The target is an RNA-directed DNA polymerase from transposon BS of Paramuricea clavata, possibly just one domain of it: MLHINETRLSGNIDDGFVNINGYDIFRADRNREGGGVALYVKTAINAYSRTDLIPDGLEAICLEIRKNRSKPFFVITWYRPPNSLVEIFDKFEILIRNLEAEDKEYQIVGI

The starting design is a 65-residue minibinder: MFFIIQHTGGKIYIYFIVGGRRYSIEADEDREFYIDGEPVELYPFDDDEERELLRRLLALLRRRR

Predicted complex (target, then binder):
Amino acid sequence: MLHINETRLSGNIDDGFVNINGYDIFRADRNREGGGVALYVKTAINAYSRTDLIPDGLEAICLEIRKNRSKPFFVITWYRPPNSLVEIFDKFEILIRNLEAEDKEYQIVGI
Amino acid sequence: MFFIIQHTGGKIYIYFIVGGRRYSIEADEDREFYIDGEPVELYPFDDDEERELLRRLLALLRRRR
């Protein structure tokens, strides 16, 4: 699984242009001026986007990973811009509470 | 700053890189956090910014007290 920040992608650049063979891409774009995150996940992995767990204002991706005979778990990538206001941590706290309420294992990578 | 937070096996592990130094923080079952065997509250950070950021992060991960 590959966690990428500062992608600087926009809606004009489709997934095929940044494709990696054997991987599915998940994106949370900002704009070409800065920011944006992506997650590349091997196609064989059964991953589902859980944007319902991400509060507005976070540049983050949350995936629910489902495997046969295994409890699902979450993988999150979050980009915290330099010089973020304290308010961004309040939003991150909401994310943490959402994840804890799911009562599943999780991994967060912050960059 | 780069970090990884893992909630697995009922425990929380935090891996943290700041200023070229690597920290490993582990939580006990009560989510009390330790760095190098010291409670994190007592750890002598050299940088006030590092201490504040870590305090914010740990406060988010603690169970209700």
């Amino acid at each position: 699984m590959l966690h990428i920040n500062e992608t600087r992608l926009s809606g004009n650049i489709d997934d095929g242009f940044v494709n990696i063979n054997g991987y599915d891409i998940f994106r949370a774009d900002r704009n070409r001026e800065g920011g944006g995150v992506a997650l590349y996940v091997k196609t064989a992995i059964n991953a589902y986007s859980r944007t319902d767990l991400i509060p507005d204002g976070l540049e983050a991706i949350c995936l629910e990973i489902r495997k046969n005979r295994s409890k699902p778990f979450f993988v999150i990538t979050w980009y915290r811009p330099p010089n973020s206001l304290v308010e961004i941590f309040d939003k991150f706290e909401i994310l943490i509470r959402n994840l804890e309420a799911e009562d599943k294992e999780y991994q967060i990578v912050g960059i | 700053m780069f970090f990884i937070i893992q909630h697995t096996g009922g425990k929380i592990y935090i891996y943290f890189i700041v200023g070229g130094r690597r920290y490993s923080i582990e939580a006990d079952e009560d989510r009390e956090f330790y760095i190098d065997g010291e409670p994190v509250e007592l750890y002598p950070f050299d940088d006030d910014e590092e201490r504040e950021l870590l305090r914010r992060l740990l406060a988010l991960l603690r169970r209700r007290r």

The target's site includes a strand, Tyr106 to Ile111, and a helical face bearing Phe89, Phe92, Glu93, Ile96, Arg97 and Glu100. The binder pairs its first strand with the former and lays its helix against the latter.

All structures and binding changes here are computed, not measured. Each candidate is compared with the template, the best design so far, and changes always refer to binder residues.

## Position 31

What is the predicted effect of R31Q on binding? None. The binder's fourth strand loses its salt bridge to the target's Glu100, so that pairing appears dispensable. The template stays.

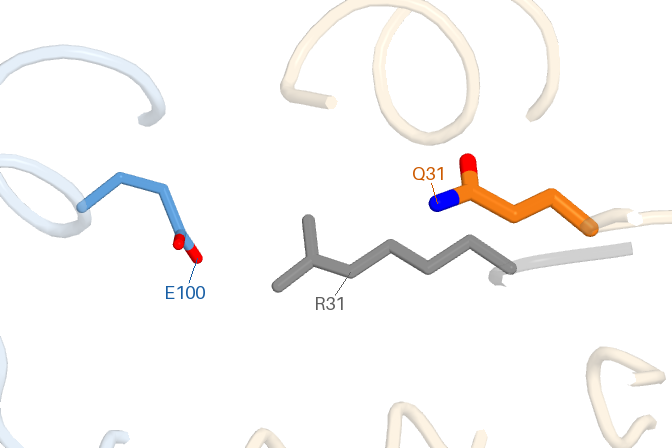
R31Q beside the target's Glu100, with the old side chain gray, the new one orange and target residues blue. Only one of the repeated predictions is pictured each time, with dashes for its possible hydrogen bonds; the text counts only contacts that most of the models share.

## Position 64

Is R64V bad news for predicted binding? No, it is good news. Arg64, just past the binder's helix, has no steady contact, whereas valine packs against the target's Glu93, Ile96 and Arg97. Binder Leu60 also gains contact with Ile96. Covering this greasy spot plausibly outweighs a salt bridge lost between binder Arg56 and target Asp90. This candidate becomes the template.

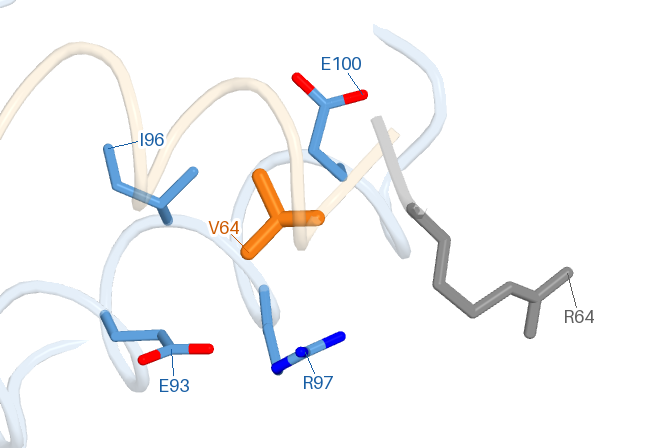
R64V with target Glu93, Ile96, Arg97 and Glu100, the old binder laid onto the new pose.

## Position 56

Does R56E tighten or loosen the modelled complex? Neither. Arginine on the binder's helix touches the target's Val86 and Phe89, while glutamate keeps only Phe89. Neither the positive charge nor the Val86 contact seems essential, and Arg56 stays.

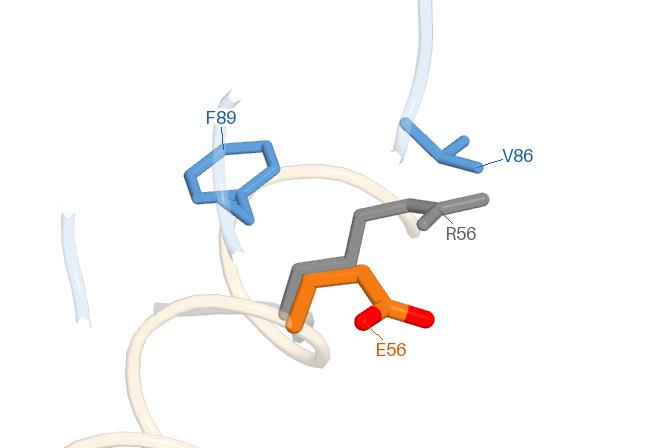
R56E with target Val86 and Phe89.

## Position 7

Does H7K retain, exceed or fall short of the template's predicted binding? It exceeds it. Both residues, on the binder's first strand, pack against the target's Tyr106 and hydrogen-bond to its backbone. Lysine also lies along target Glu100 and replaces histidine's hydrogen bond to it with a salt bridge. Its reach and charge probably explain the gain, and it joins the template.

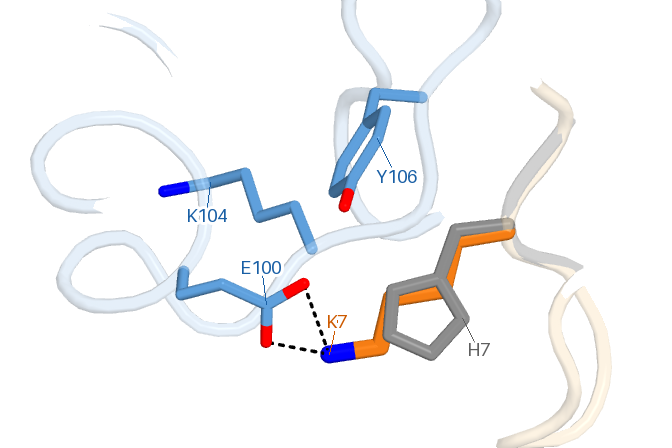
H7K with target Glu100, Lys104 and Tyr106.

## Positions 2 and 3

With F2L and F3Y, would predicted binding get stronger? No, it would stay about the same. Leu2 only grazes the target's Val109 and Ile111, where phenylalanine packed. Tyr3 gives up packing on target Trp78, Phe92 and Gly110 but keeps the backbone hydrogen bond to Gly110. Strand pairing may matter more here than these side chains. Neither change is kept.

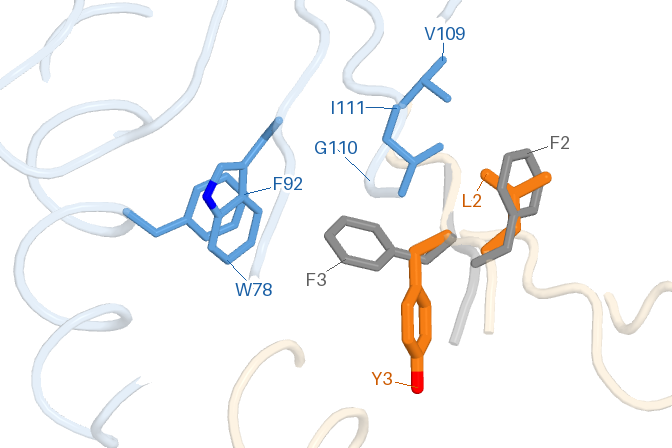
F2L and F3Y with target Trp78, Phe92, Val109, Gly110 and Ile111.

## Positions 5 and 7

If we swap in I5S and K7Y, does the modelled binder hold on differently? Yes, it holds far less well. Ser5 loses isoleucine's packing on the target's Phe92 and its backbone bond to Ile108. Tyr7 trades lysine's contacts with Glu100 and Tyr106 for packing on Glu105. Binder Phe3 also loses its backbone bond, suggesting that the whole strand has slipped. The blame cannot be divided, and both changes are dropped.

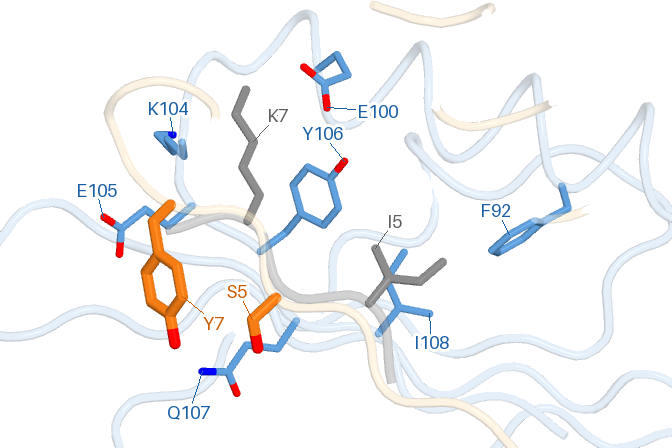
I5S and K7Y with target Phe92, Glu100 and Lys104 through Ile108.

## Positions 7 and 64

Which word describes predicted binding after K7Q and V64Q? Decline. Gln7 keeps the Tyr106 contacts and bonds to the backbone of target Lys104, but forfeits the Glu100 salt bridge. The polar Gln64 still touches target Ile96, exchanging Glu93 and Arg97 for Glu100. Either change could be responsible, and the template stands.

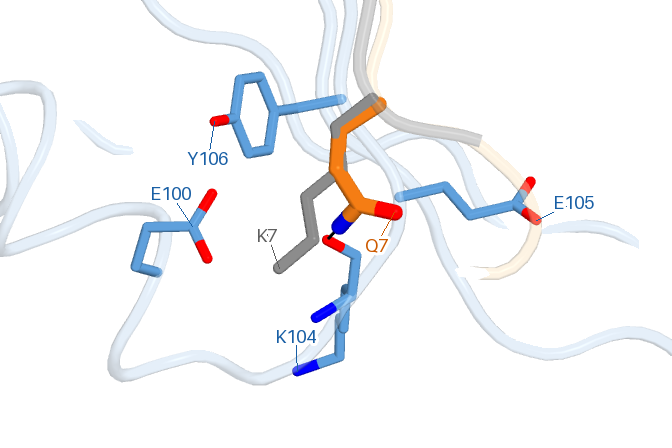
K7Q with target Glu100, Lys104, Glu105 and Tyr106.

## Position 2

Is F2S bad news for the binder in the model? It is neither good nor bad. Serine loses the target's Val109 but still touches Ile111, so a large ring seems unnecessary at this end of the strand. The template is unchanged.

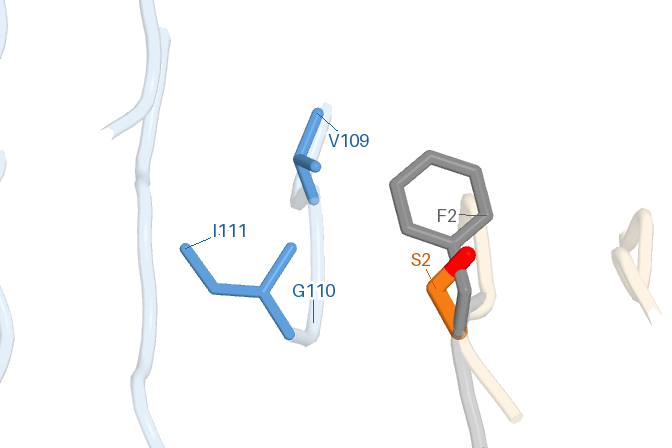
F2S with target Val109, Gly110 and Ile111.

## Position 6

Is the computed complex tighter or looser with Q6E? Neither. Glutamine on the binder's first strand only brushes the target's Tyr106 and Gln107, while glutamate packs and hydrogen-bonds with Gln107. An exposed hydrogen bond may do little better than the water it replaces. Gln6 stays.

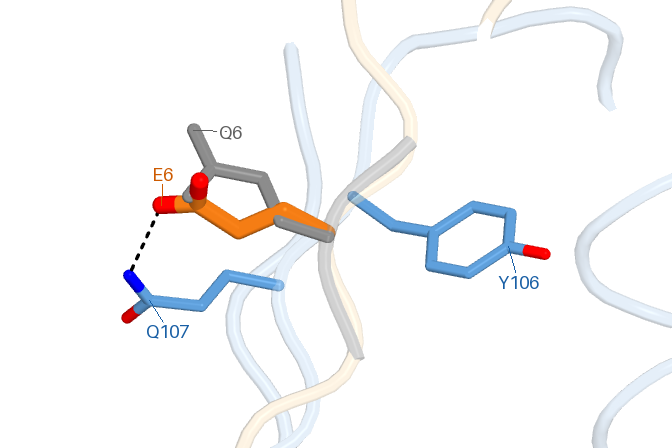
Q6E with target Tyr106 and Gln107.

## Position 63

Does R63P match, beat or trail the template in predicted binding? It trails it. The salt bridge from the end of the binder's helix to target Glu93 disappears, and neighbouring Val64 loses Glu93 and Ile96. Proline cannot donate a backbone hydrogen bond, so it may distort the turn that positions the valine. Arg63 remains.

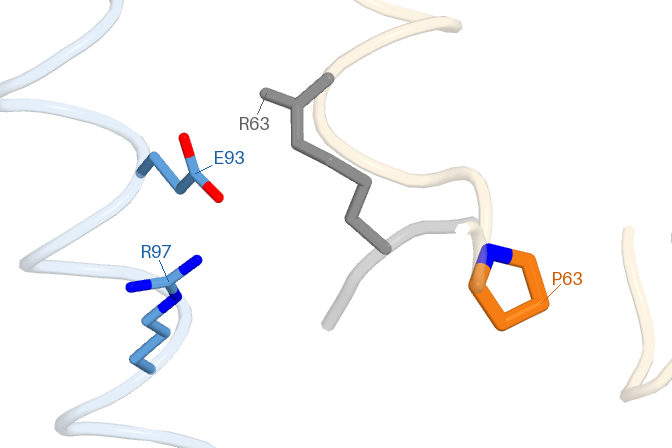
R63P with target Glu93 and Arg97.

## Positions 2 and 22

Would F2S together with R22T strengthen modelled binding? Yes, it would. Ser2 again keeps only target Ile111, and position 22, on the binder's third strand, has no steady target contact before or after. Since F2S alone was neutral, the gain points to R22T or the combination, though the contacts do not explain it. Both enter the template.

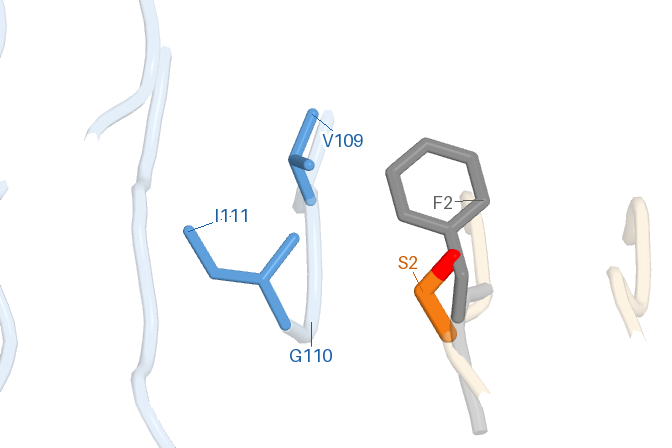
F2S with target Val109, Gly110 and Ile111.

## Positions 53 and 64

Do L53V and V64W alter the binder's predicted hold? Yes, it weakens greatly. Leu53, on the binder's helix, packs against the target's Arg80 and Phe89, which valine hardly reaches. Trp64 keeps Ile96 and Arg97 and trades Glu93 for Glu100, while binder Leu60 loses Ile96. The bulky ring may displace the helix, but this pair cannot establish that. Despite a new salt bridge from binder Glu49 to Arg80, the candidate is set aside.

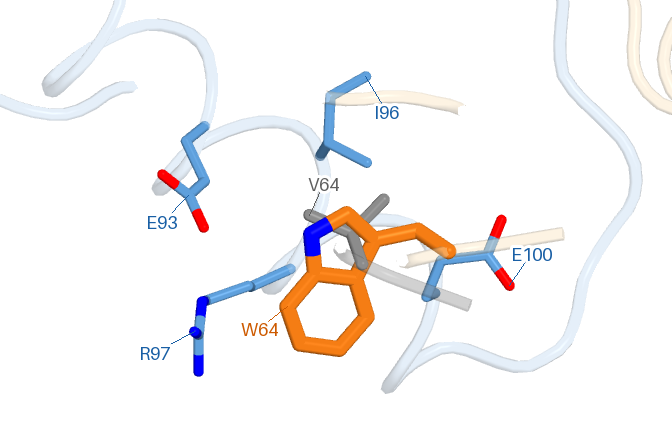
V64W with target Glu93, Ile96, Arg97 and Glu100.

## Positions 2 and 53

How would you sum up the predicted effect of S2M with L53R? A large decline. Met2 loses target Ile111 and only skims Val109 and Gly110. Arg53 abandons leucine's packing and puts a positive charge beside the target's Arg80. Because position 2 has tolerated other residues, repulsion and lost packing at 53 are the likelier causes. Neither change is kept.

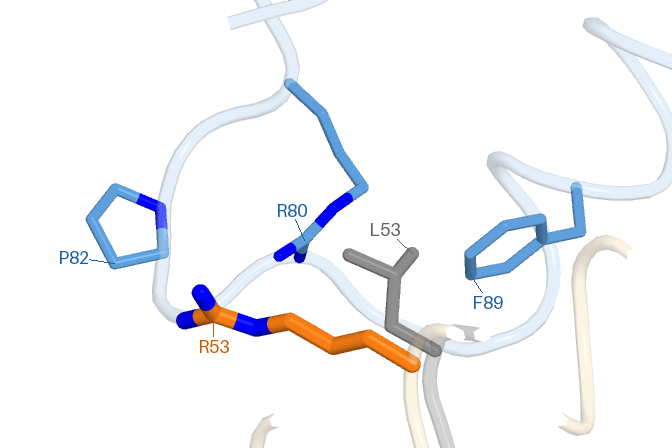
L53R with target Arg80, Pro82 and Phe89.

## Positions 53 and 60

Do L53V and L60I spell trouble for predicted binding? No, they improve it. Val53 gives up packing on target Arg80 but keeps Phe89. Ile60 trades Phe92 for Phe89 while retaining Glu93 and Ile96. Binder Leu57 also reaches Phe89, Val64 reaches Glu100, and Glu49 pairs with Arg80, although Phe3 loses Phe92.

The helix seems to settle more snugly around Phe89, but neither change earns sole credit. Valine is evidently acceptable at 53 in this setting, which casts more suspicion on the earlier Trp64. This candidate becomes the template.

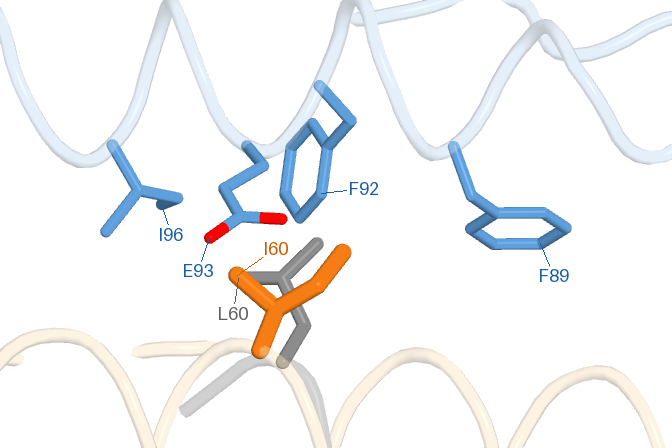
L60I with target Phe89, Phe92, Glu93 and Ile96.

## Position 8

Does T8R tighten or loosen the predicted complex? Neither. Threonine, at the end of the binder's first strand, packs and hydrogen-bonds with target Glu105. Arginine scarcely touches it despite their opposite charges. New contacts between binder Gln6 and target Gln107 may compensate. Thr8 stays.

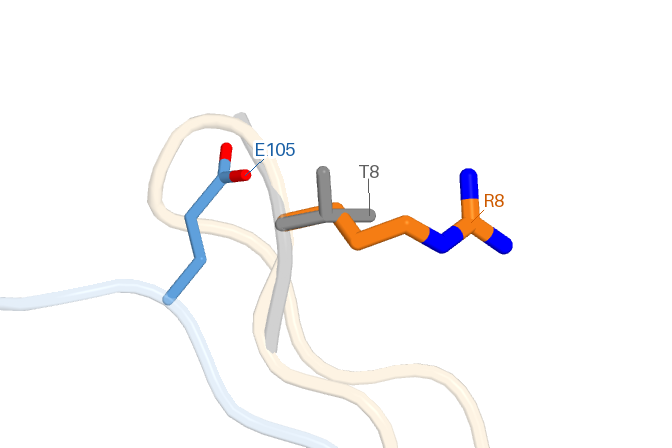
T8R with target Glu105.

## Position 6 again

On the current template, does Q6E retain, exceed or fall short of the predicted binding? It retains it. Glutamate again turns a glancing contact into packing and a hydrogen bond with target Gln107, without evident benefit. It is not adopted.

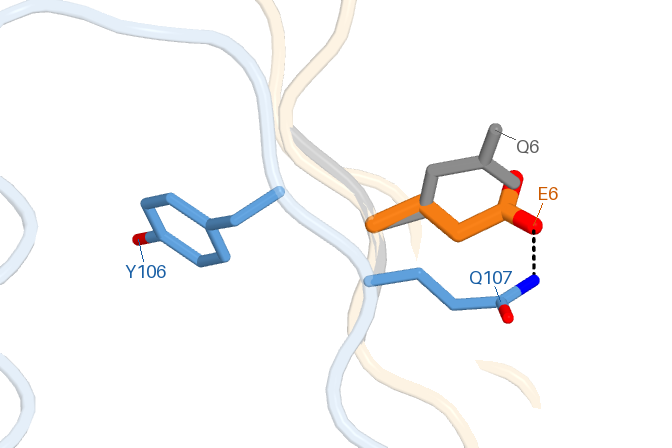
Q6E with target Tyr106 and Gln107.

## Positions 1 and 8

Would M1L with T8R be expected to strengthen binding? No, it would remain about the same. At the binder's tip, leucine only grazes target Arg80, as methionine does. Arg8 again loses the hydrogen bond to Glu105 while Gln6 engages Gln107. The template stands.

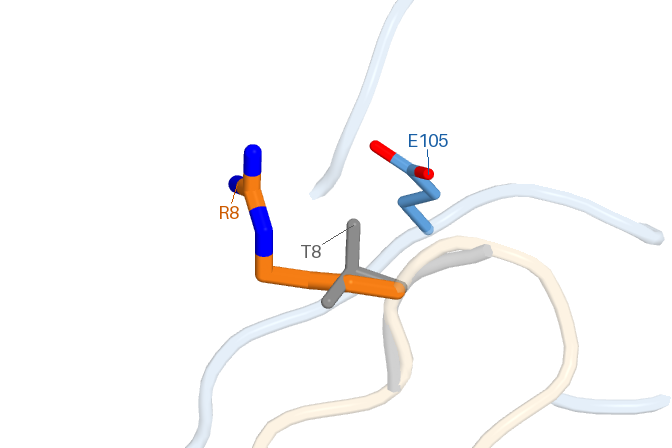
T8R with target Glu105.

## What the target wants

The best design carries F2S, H7K, R22T, L53V, L60I and R64V. Its modelled interface is confident, and its predicted binding is far better than the starting design's: MSFIIQKTGGKIYIYFIVGGRTYSIEADEDREFYIDGEPVELYPFDDDEEREVLRRLLAILRRVR

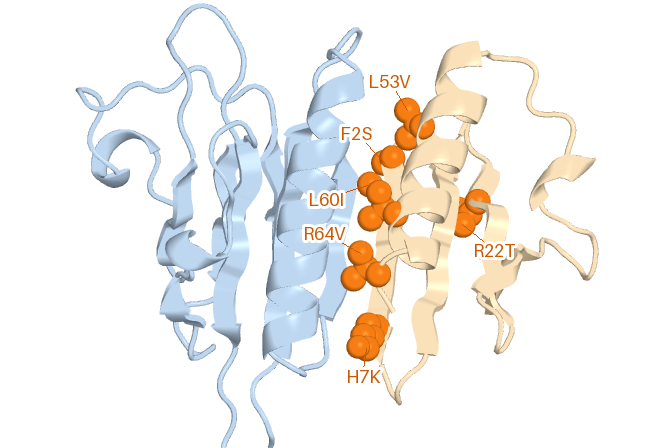
The final complex, with the target pale blue, the binder pale orange and side chains that differ from the start as orange spheres.

The predictions favor an intact strand pairing, with binder positions 3, 5 and 7 bonded to the backbone of target Gly110, Ile108 and Tyr106. The best design keeps a hydrophobic residue at 5 against Phe92, and position 7 does best with lysine reaching Glu100. Positions 1, 2, 6 and 8 appear tolerant.

Along the binder's helix, the predictions favor aliphatic side chains at 53, 57 and 60 around the target's Phe89, and a compact valine at 64 against Ile96. Salt bridges from binder Glu49 to Arg80 and from Arg63 to Glu93 flank that packing.

They disfavor proline at 63. With less certainty, since these changes came in pairs, they also warn against serine at 5, tyrosine or glutamine at 7, a positive charge at 53, and a bulky or polar residue at 64.